# Substitutions in a minibinder against a phosphoribosyl-ATP pyrophosphohydrolase

The target is phosphoribosyl-ATP pyrophosphohydrolase from unclassified Caudoviricetes, possibly a single domain of it.

Target sequence: MINQDDIEAMRPRMPHEKVADFIVAFKGSLDPRLWISLIDEELAEYRAETFGTHNHLKELCDLLYVSTGLSLTVPEHIGMLMRDDEREKSLKQQGQVSRALEEGLQYYGEDVFMEAFARVHDSNMSKLDSNGNPILREDGKVMKGPNYKKPDLTDLLEKAA

Starting binder sequence: MRRRRRRRLLRLIAENLLAVAKFYVKNGGNEEVVEEVIEDVKETFGDGEDSEFFEEFLKILRS

Predicted starting complex, target first:
């Protein structure tokens, strides 16, 4: 007889559930300020990539990943502990991310984007070391461990012919 | 050709923005800044259900 844990493990996970699984597995920060900093990093990387390439699609998935991380953490945070400029930055930054994600969704389509995101998620989960422990930077950012596997998205863009 | 529905990712994108916008306003943020950000985001939408979804989103934010 199939138990409930097996059934839940078999069902498709939505992107926000995958990001939540990552945060739990890596004992990730619940501090929105780390996620704001990560979004800055990913926006810079995204803007450096040529639209329509697999590197661009990868950075777009990274943007969805960190944007979702921020959205999962702000409800639990006391906003009065953040400066006014930090809160305004987070809003403007989410606007920029939302535009990028919507443009990417229009271009790549949901099926391609969802598959790319799943592969990026698997890559992020591969950052655990051989003992199943995360490697954390001083500010709580998850670093690449010895078992890290880079996502391969090249086949997702080969449909043009 | 029939367009694939995009509501799952589009909904998540909008909900991520809504979570941060609500947090901003709840903590004394200027609603005009929120309106400017949402209007900029809406410019990437075409006509139809995507744009209507963000109109509903704005109503929720202002309530």
């Amino acid at each position: 007889m199939i138990n409930q844990d097996d059934i839940e493990a078999m069902r498709p996970r939505m992107p926000h559930e995958k990001v939540a699984d990552f945060i739990v597995a890596f004992k990730g920060s619940l501090d929105p300020r780390l996620w704001i900093s990560l979004i800055d990093e990913e926006l810079a990387e995204y803007r450096a990539e040529t639209f329509g390439t697999h590197n661009h699609l990868k950075e777009l998935c990274d943007l969805l990943y960190v944007s979702t991380g921020l959205s999962l953490t702000v409800p639990e945070h006391i906003g009065m502990l953040m400066r006014d400029d930090e809160r305004e930055k987070s809003l403007k930054q989410q606007g920029q991310v939302s535009r990028a994600l919507e443009e990417g969704l229009q271009y790549y389509g949901e099926d391609v984007f969802m598959e790319a995101f799943a592969r990026v998620h698997d890559s992020n989960m591969s950052k655990l070391d051989s003992n199943g422990n995360p490697i954390l930077r001083e500010d709580g950012k998850v670093m690449k461990g010895p078992n890290y596997k880079k996502p391969d998205l090249t086949d997702l863009l080969e449909k043009a012919a | 050709m029939r367009r694939r529905r995009r509501r799952r990712l589009l909904r998540l994108i909008a909900e991520n923005l809504l979570a941060v916008a609500k947090f901003y306003v709840k903590n004394g943020g200027n609603e005009e800044v929120v309106e400017e950000v949402i209007e900029d985001v809406k410019e990437t939408f075409g006509d139809g259900e995507d744009s209507e979804f963000f109109e509903e989103f704005l109503k929720i934010l202002r309530s």

All structures here are computed, so every effect on binding is a prediction and not a measurement.

1. What does F23→Q, in the binder's first helix, do to the starting design? Predicted affinity stays about level. The phenylalanine ring rests against the target's V74, G79, M82 and R87, whereas glutamine only grazes V74, P75, G79 and R87. Binder N27 also loses a backbone hydrogen bond with target R87. The ring seems dispensable despite its contacts, and F23 stays.

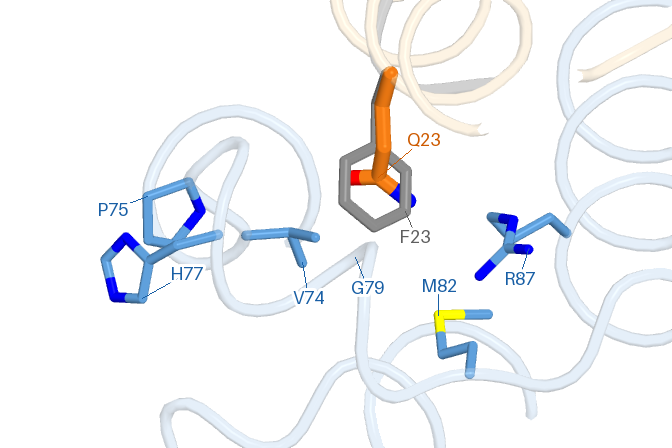
F23→Q near target V74, G79, M82 and R87, with the old side chain gray, the new one orange and target residues blue. Here and below, any dashes link polar atoms that lie close in one sampled model; the description keeps to bonds found in a majority of the models.

2. How does V37→A, in the second helix, fare? It is expected to hurt badly. Valine sits against the target's L91 and K92, and with alanine the binder cannot be placed reliably. The lost methyl groups probably supply nonpolar packing that holds this helix against the target.

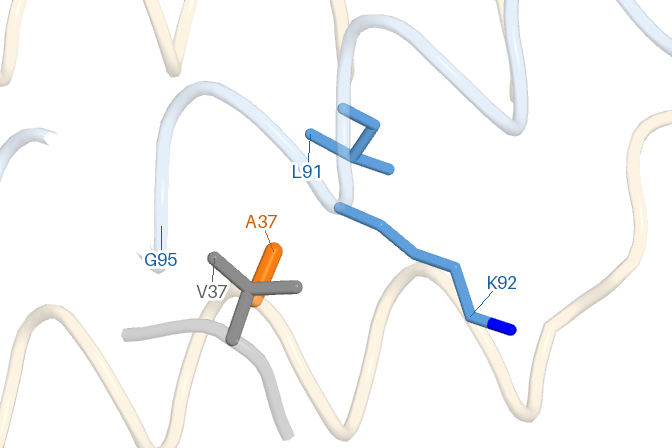
V37→A beside target L91, K92 and G95.

3. What follows from L17→F in the first helix? The modelled interaction gets weaker. Leucine lies against target Q94, and the ring reaches L91 and G95 as well. However, binder Y24 loses its hydrogen bond to target E88, and binder R8 its salt bridge to target E110. The extra bulk may shift the helix, so leucine stays.

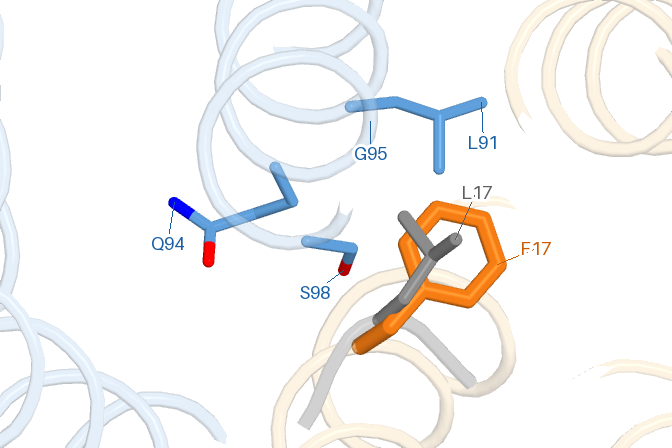
L17→F among target L91, Q94, G95 and S98.

4. What about Y24→L, farther along that helix? Predicted affinity falls sharply. Tyrosine lies across the target's R87, E88 and L91 and hydrogen-bonds to E88, while the mutant has no dependable binding arrangement. Leucine is hydrophobic but lacks both the flat ring and the hydroxyl, and either could matter.

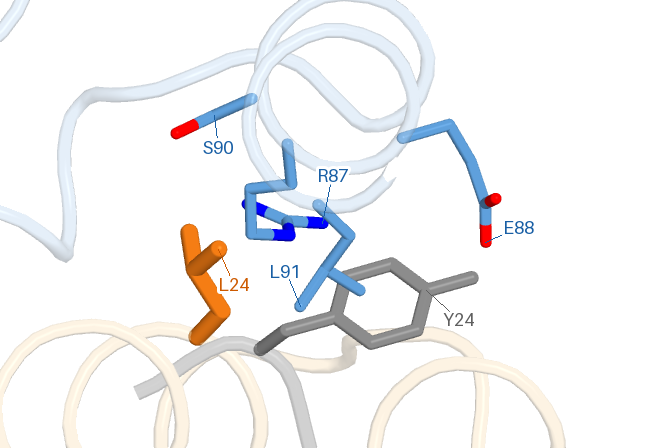
Y24→L beside target R87, E88, S90 and L91.

5. Does L9→M, early in the first helix, alter the prediction? Hardly at all. Leucine nestles among the target's L105, E110, F113 and M114, and flexible methionine keeps these neighbours while reaching L64 and F117. Filling more of this largely hydrophobic patch brings no evident benefit, and L9 is retained.

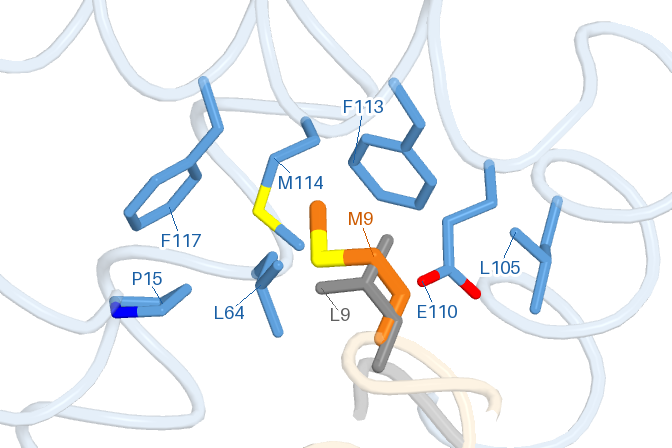
L9→M among target L64, L105, F113, M114 and F117.

6. What happens with R8→T, one position earlier? The modelled interaction is essentially unchanged. Arginine touches target M14 and forms a salt bridge with target E110, and threonine keeps only the M14 contact. That bridge appears to contribute little overall. The starting design remains the best design so far.

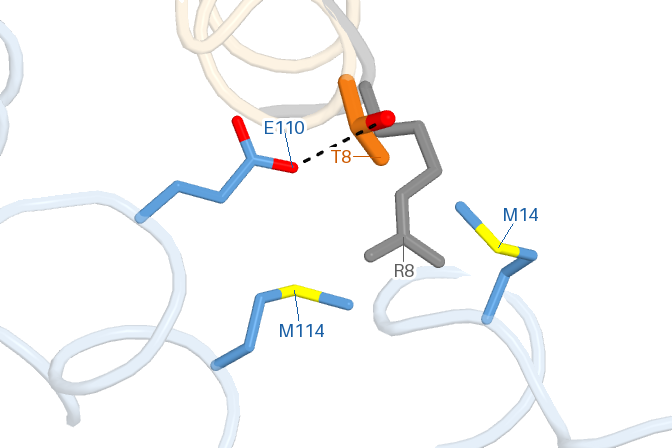
R8→T near target M14, E110 and M114.

7. What is the effect of D40→L in the second helix? It is expected to hurt. D40 shares a backbone hydrogen bond with target R99, whereas leucine simply leans on that arginine. Binder Y24 also loses its hydrogen bond to target E88. An acidic side chain probably suits the positive R99 better than a nonpolar one.

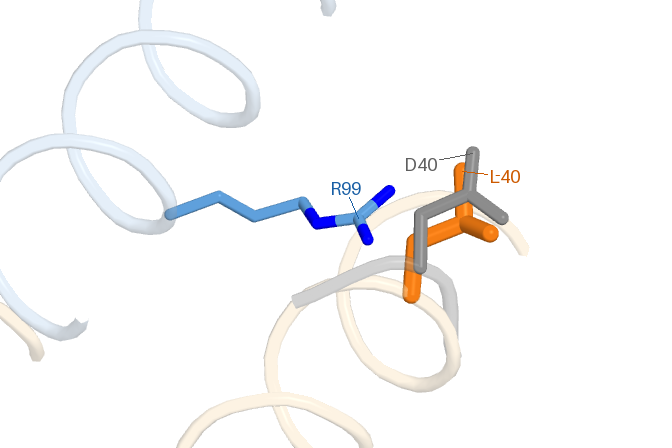
D40→L next to target R99.

8. How does the binder respond to Y24→K in the first helix? The modelled interaction gets much weaker, and no trustworthy complex emerges. Lysine could in principle pair with target E88, but it brings positive charge near target R87. Its thin, flexible chain is probably also a poor replacement for a ring spanning R87, E88 and L91.

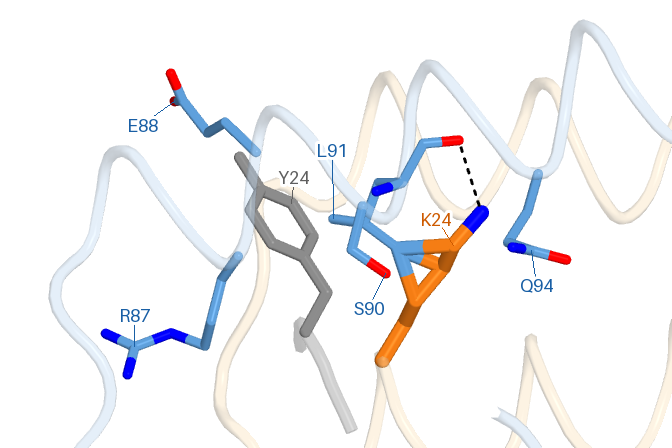
Y24→K near target R87, E88 and L91.

9. What comes of L17→I, which swaps leucine for its isomer? Predicted affinity falls. Both side chains touch target Q94, so the local contact does not explain the result. Farther away, binder R6 takes over from R8 in pairing with target E110, and binder N27 leaves target G79. Taken with phenylalanine, this suggests that position 17 is sensitive to shape as well as size.

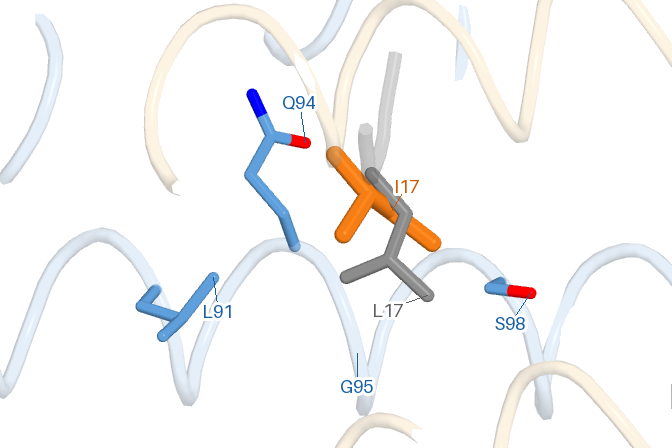
L17→I among target L91, Q94, G95 and S98.

10. What does R6→L, near the binder's N-terminus, bring? A large drop in predicted affinity. Arginine only brushes the target's L105, Q106 and E110, while leucine settles against L105 and E110, with a backbone hydrogen bond to the latter. Binder L12 loses target L64, and binder V34 loses target L91. A hydrophobic residue here may draw the binder into a poorer position, though the contacts do not clearly account for so large a loss.

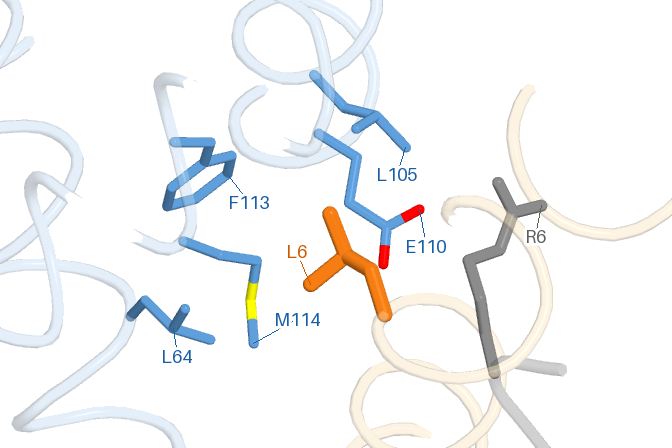
R6→L near target L105, E110 and F113, with the old binder laid onto the new pose.

11. How does A19→E, midway along the first helix, compare with the best design so far? Predicted affinity is much the same. Alanine and glutamate both rest against target S71. The site apparently has room for a longer, charged side chain but offers it no new partner, and alanine stays.

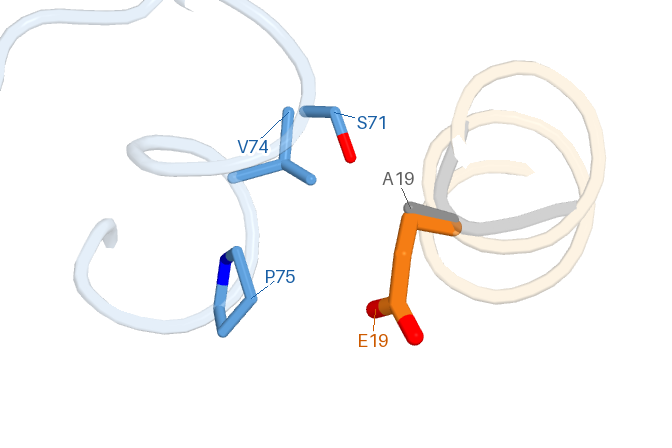
A19→E beside target S71, V74 and P75.

12. What happens with R6→S, back near the N-terminus? It is expected neither to help nor to hurt. Serine replaces arginine's glancing contacts with a hydrogen bond to target E110. Since serine is tolerated and leucine is not, polarity may matter more here than length or positive charge. R6 stays.

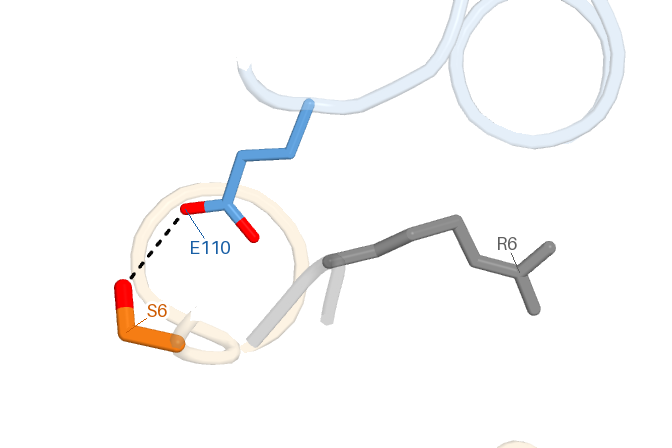
R6→S beside target E110, with the old binder laid onto the new pose.

13. What is the result of L9→T in the first helix? The modelled interaction holds roughly steady. Threonine still touches the target's L105, E110 and F113 but loses M114, while binder N16 gains a backbone hydrogen bond with target Q94. With methionine also neutral, position 9 seems to accept a range of sizes. The starting design is still the best design so far.

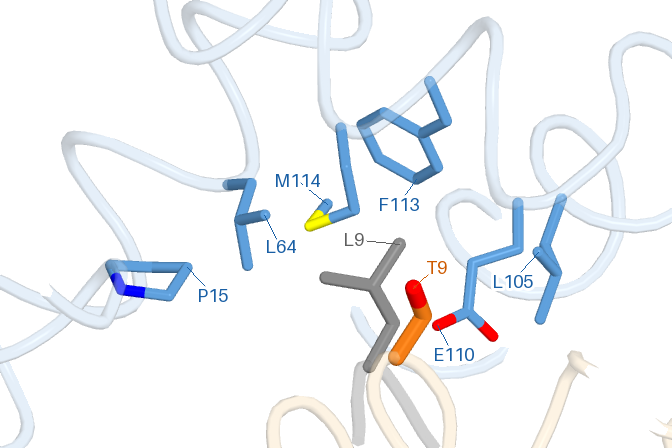
L9→T among target L105, E110, F113 and M114.

14. Where does Y24→A, late in the first helix, leave the design? Predicted affinity falls steeply, and the binder's placement becomes uncertain. Alanine is too short to cover the target's R87, E88 and L91, and its side chain cannot hydrogen-bond. Because it is so small, the loss points to something tyrosine supplies rather than to crowding by its replacements.

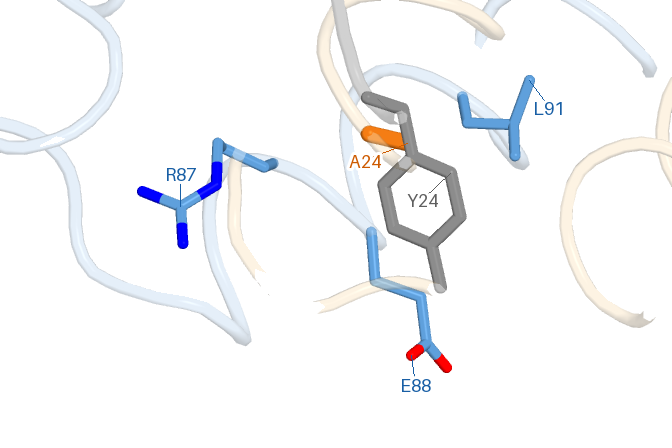
Y24→A near target R87, E88 and L91, with the mutant laid onto the earlier design's pose.

15. What does L12→I, in the first helix, do? Predicted affinity rises. Leucine touches the target's P15 and L64, whereas isoleucine touches M14 and P15. Binder L9 and N16 gain backbone hydrogen bonds with target E110 and Q94 respectively, and binder V20 reaches target V74, although R8 loses its salt bridge. Branching nearer the backbone may seat the helix better. This mutant becomes the best design so far.

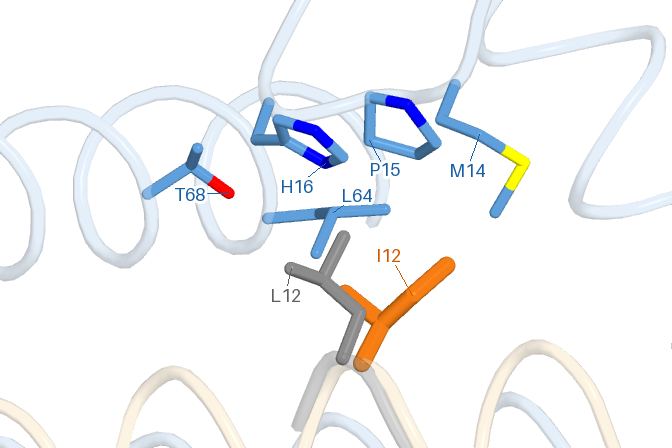
L12→I among target M14, P15, H16 and L64.

16. With I12 in place, how does R8→E fare? The modelled interaction gets stronger. Both residues touch target M14, so the differences lie elsewhere. Binder R6 forms a salt bridge with target E110, and binder R2 and R5 meet target E110 and M114 respectively, while the backbone hydrogen bonds just gained disappear. Threonine was neutral in the starting design, which suggests that the negative charge itself helps, perhaps by organizing the neighbouring arginines. E8 is carried forward with I12.

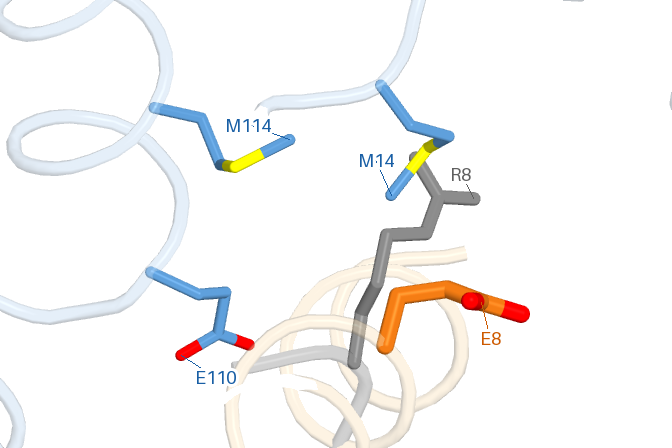
R8→E near target M14, E110 and M114.

17. What does Y24→T do to this double mutant? It is expected to hurt severely, and the complex can no longer be modelled with confidence. Threonine has a hydroxyl, but probably holds it too close to the backbone to reach target E88, and it has no ring to cover target R87 and L91. Tyrosine stays.

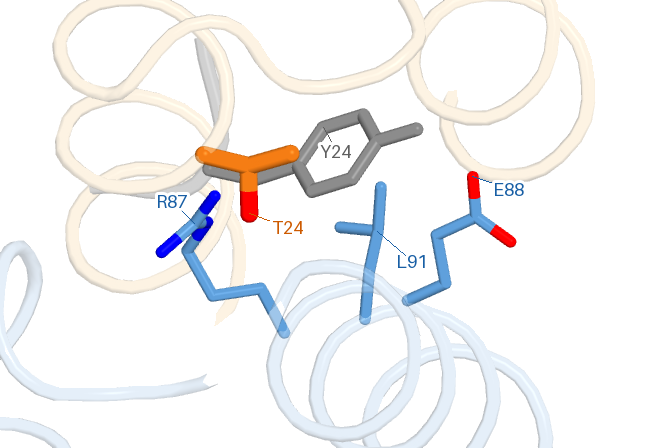
Y24→T beside target R87, E88 and L91.

18. How does E8→Y, in the first helix, compare with the best design so far? Predicted affinity falls. Tyrosine keeps target M14, adds M114 and makes a backbone hydrogen bond with E110. However, binder R2 loses target E110, and binder R5 loses both E110 and M114. The ring may displace these arginines, and it lacks the charge that could organize them, so glutamate stays.

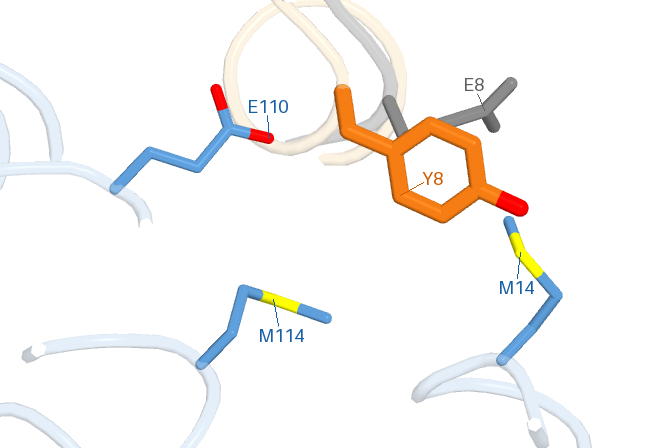
E8→Y near target M14, E110 and M114.

The best design overall carries L12→I and R8→E. Its predicted affinity is far above that of the starting design, and its interface is modelled with confidence.

Final binder sequence: MRRRRRRELLRIIAENLLAVAKFYVKNGGNEEVVEEVIEDVKETFGDGEDSEFFEEFLKILRS

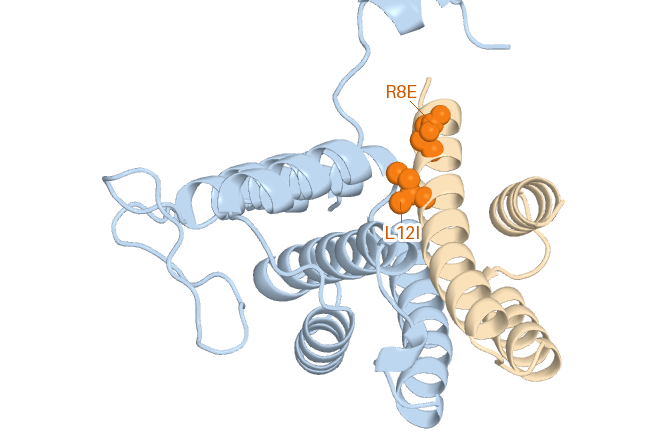
The whole final complex, with the target pale blue, the binder pale orange and the side chains that differ from the start shown as orange spheres.

The predictions favor a binder anchored around the target's R87, E88, L91 and K92. Binder position 24 wants tyrosine, with its ring and its hydrogen bond to target E88, and position 37 wants valine's nonpolar bulk. Leucine is preferred at binder position 17 against target Q94, isoleucine at 12 against target P15, and aspartate at 40, which forms a salt bridge with target R99 in the final model. Near the binder's N-terminus, the favored arrangement is glutamate at 8 and a polar residue at 6, with arginines facing the target's acidic E110 and D111.

Binder N16 hydrogen-bonds to the target's S67, T68 and S71, and binder I13, V20 and V41 add nonpolar contacts, but none of these is varied, so their importance is untested. Binder positions 9, 19 and 23 tolerate the substitutions tried. The predictions argue against replacing Y24, shrinking V37, putting leucine at 6 or 40, using phenylalanine or isoleucine at 17, and trading E8 for tyrosine. Extra contact alone is a poor guide on this target, because a side chain that gains neighbours can cost interactions elsewhere.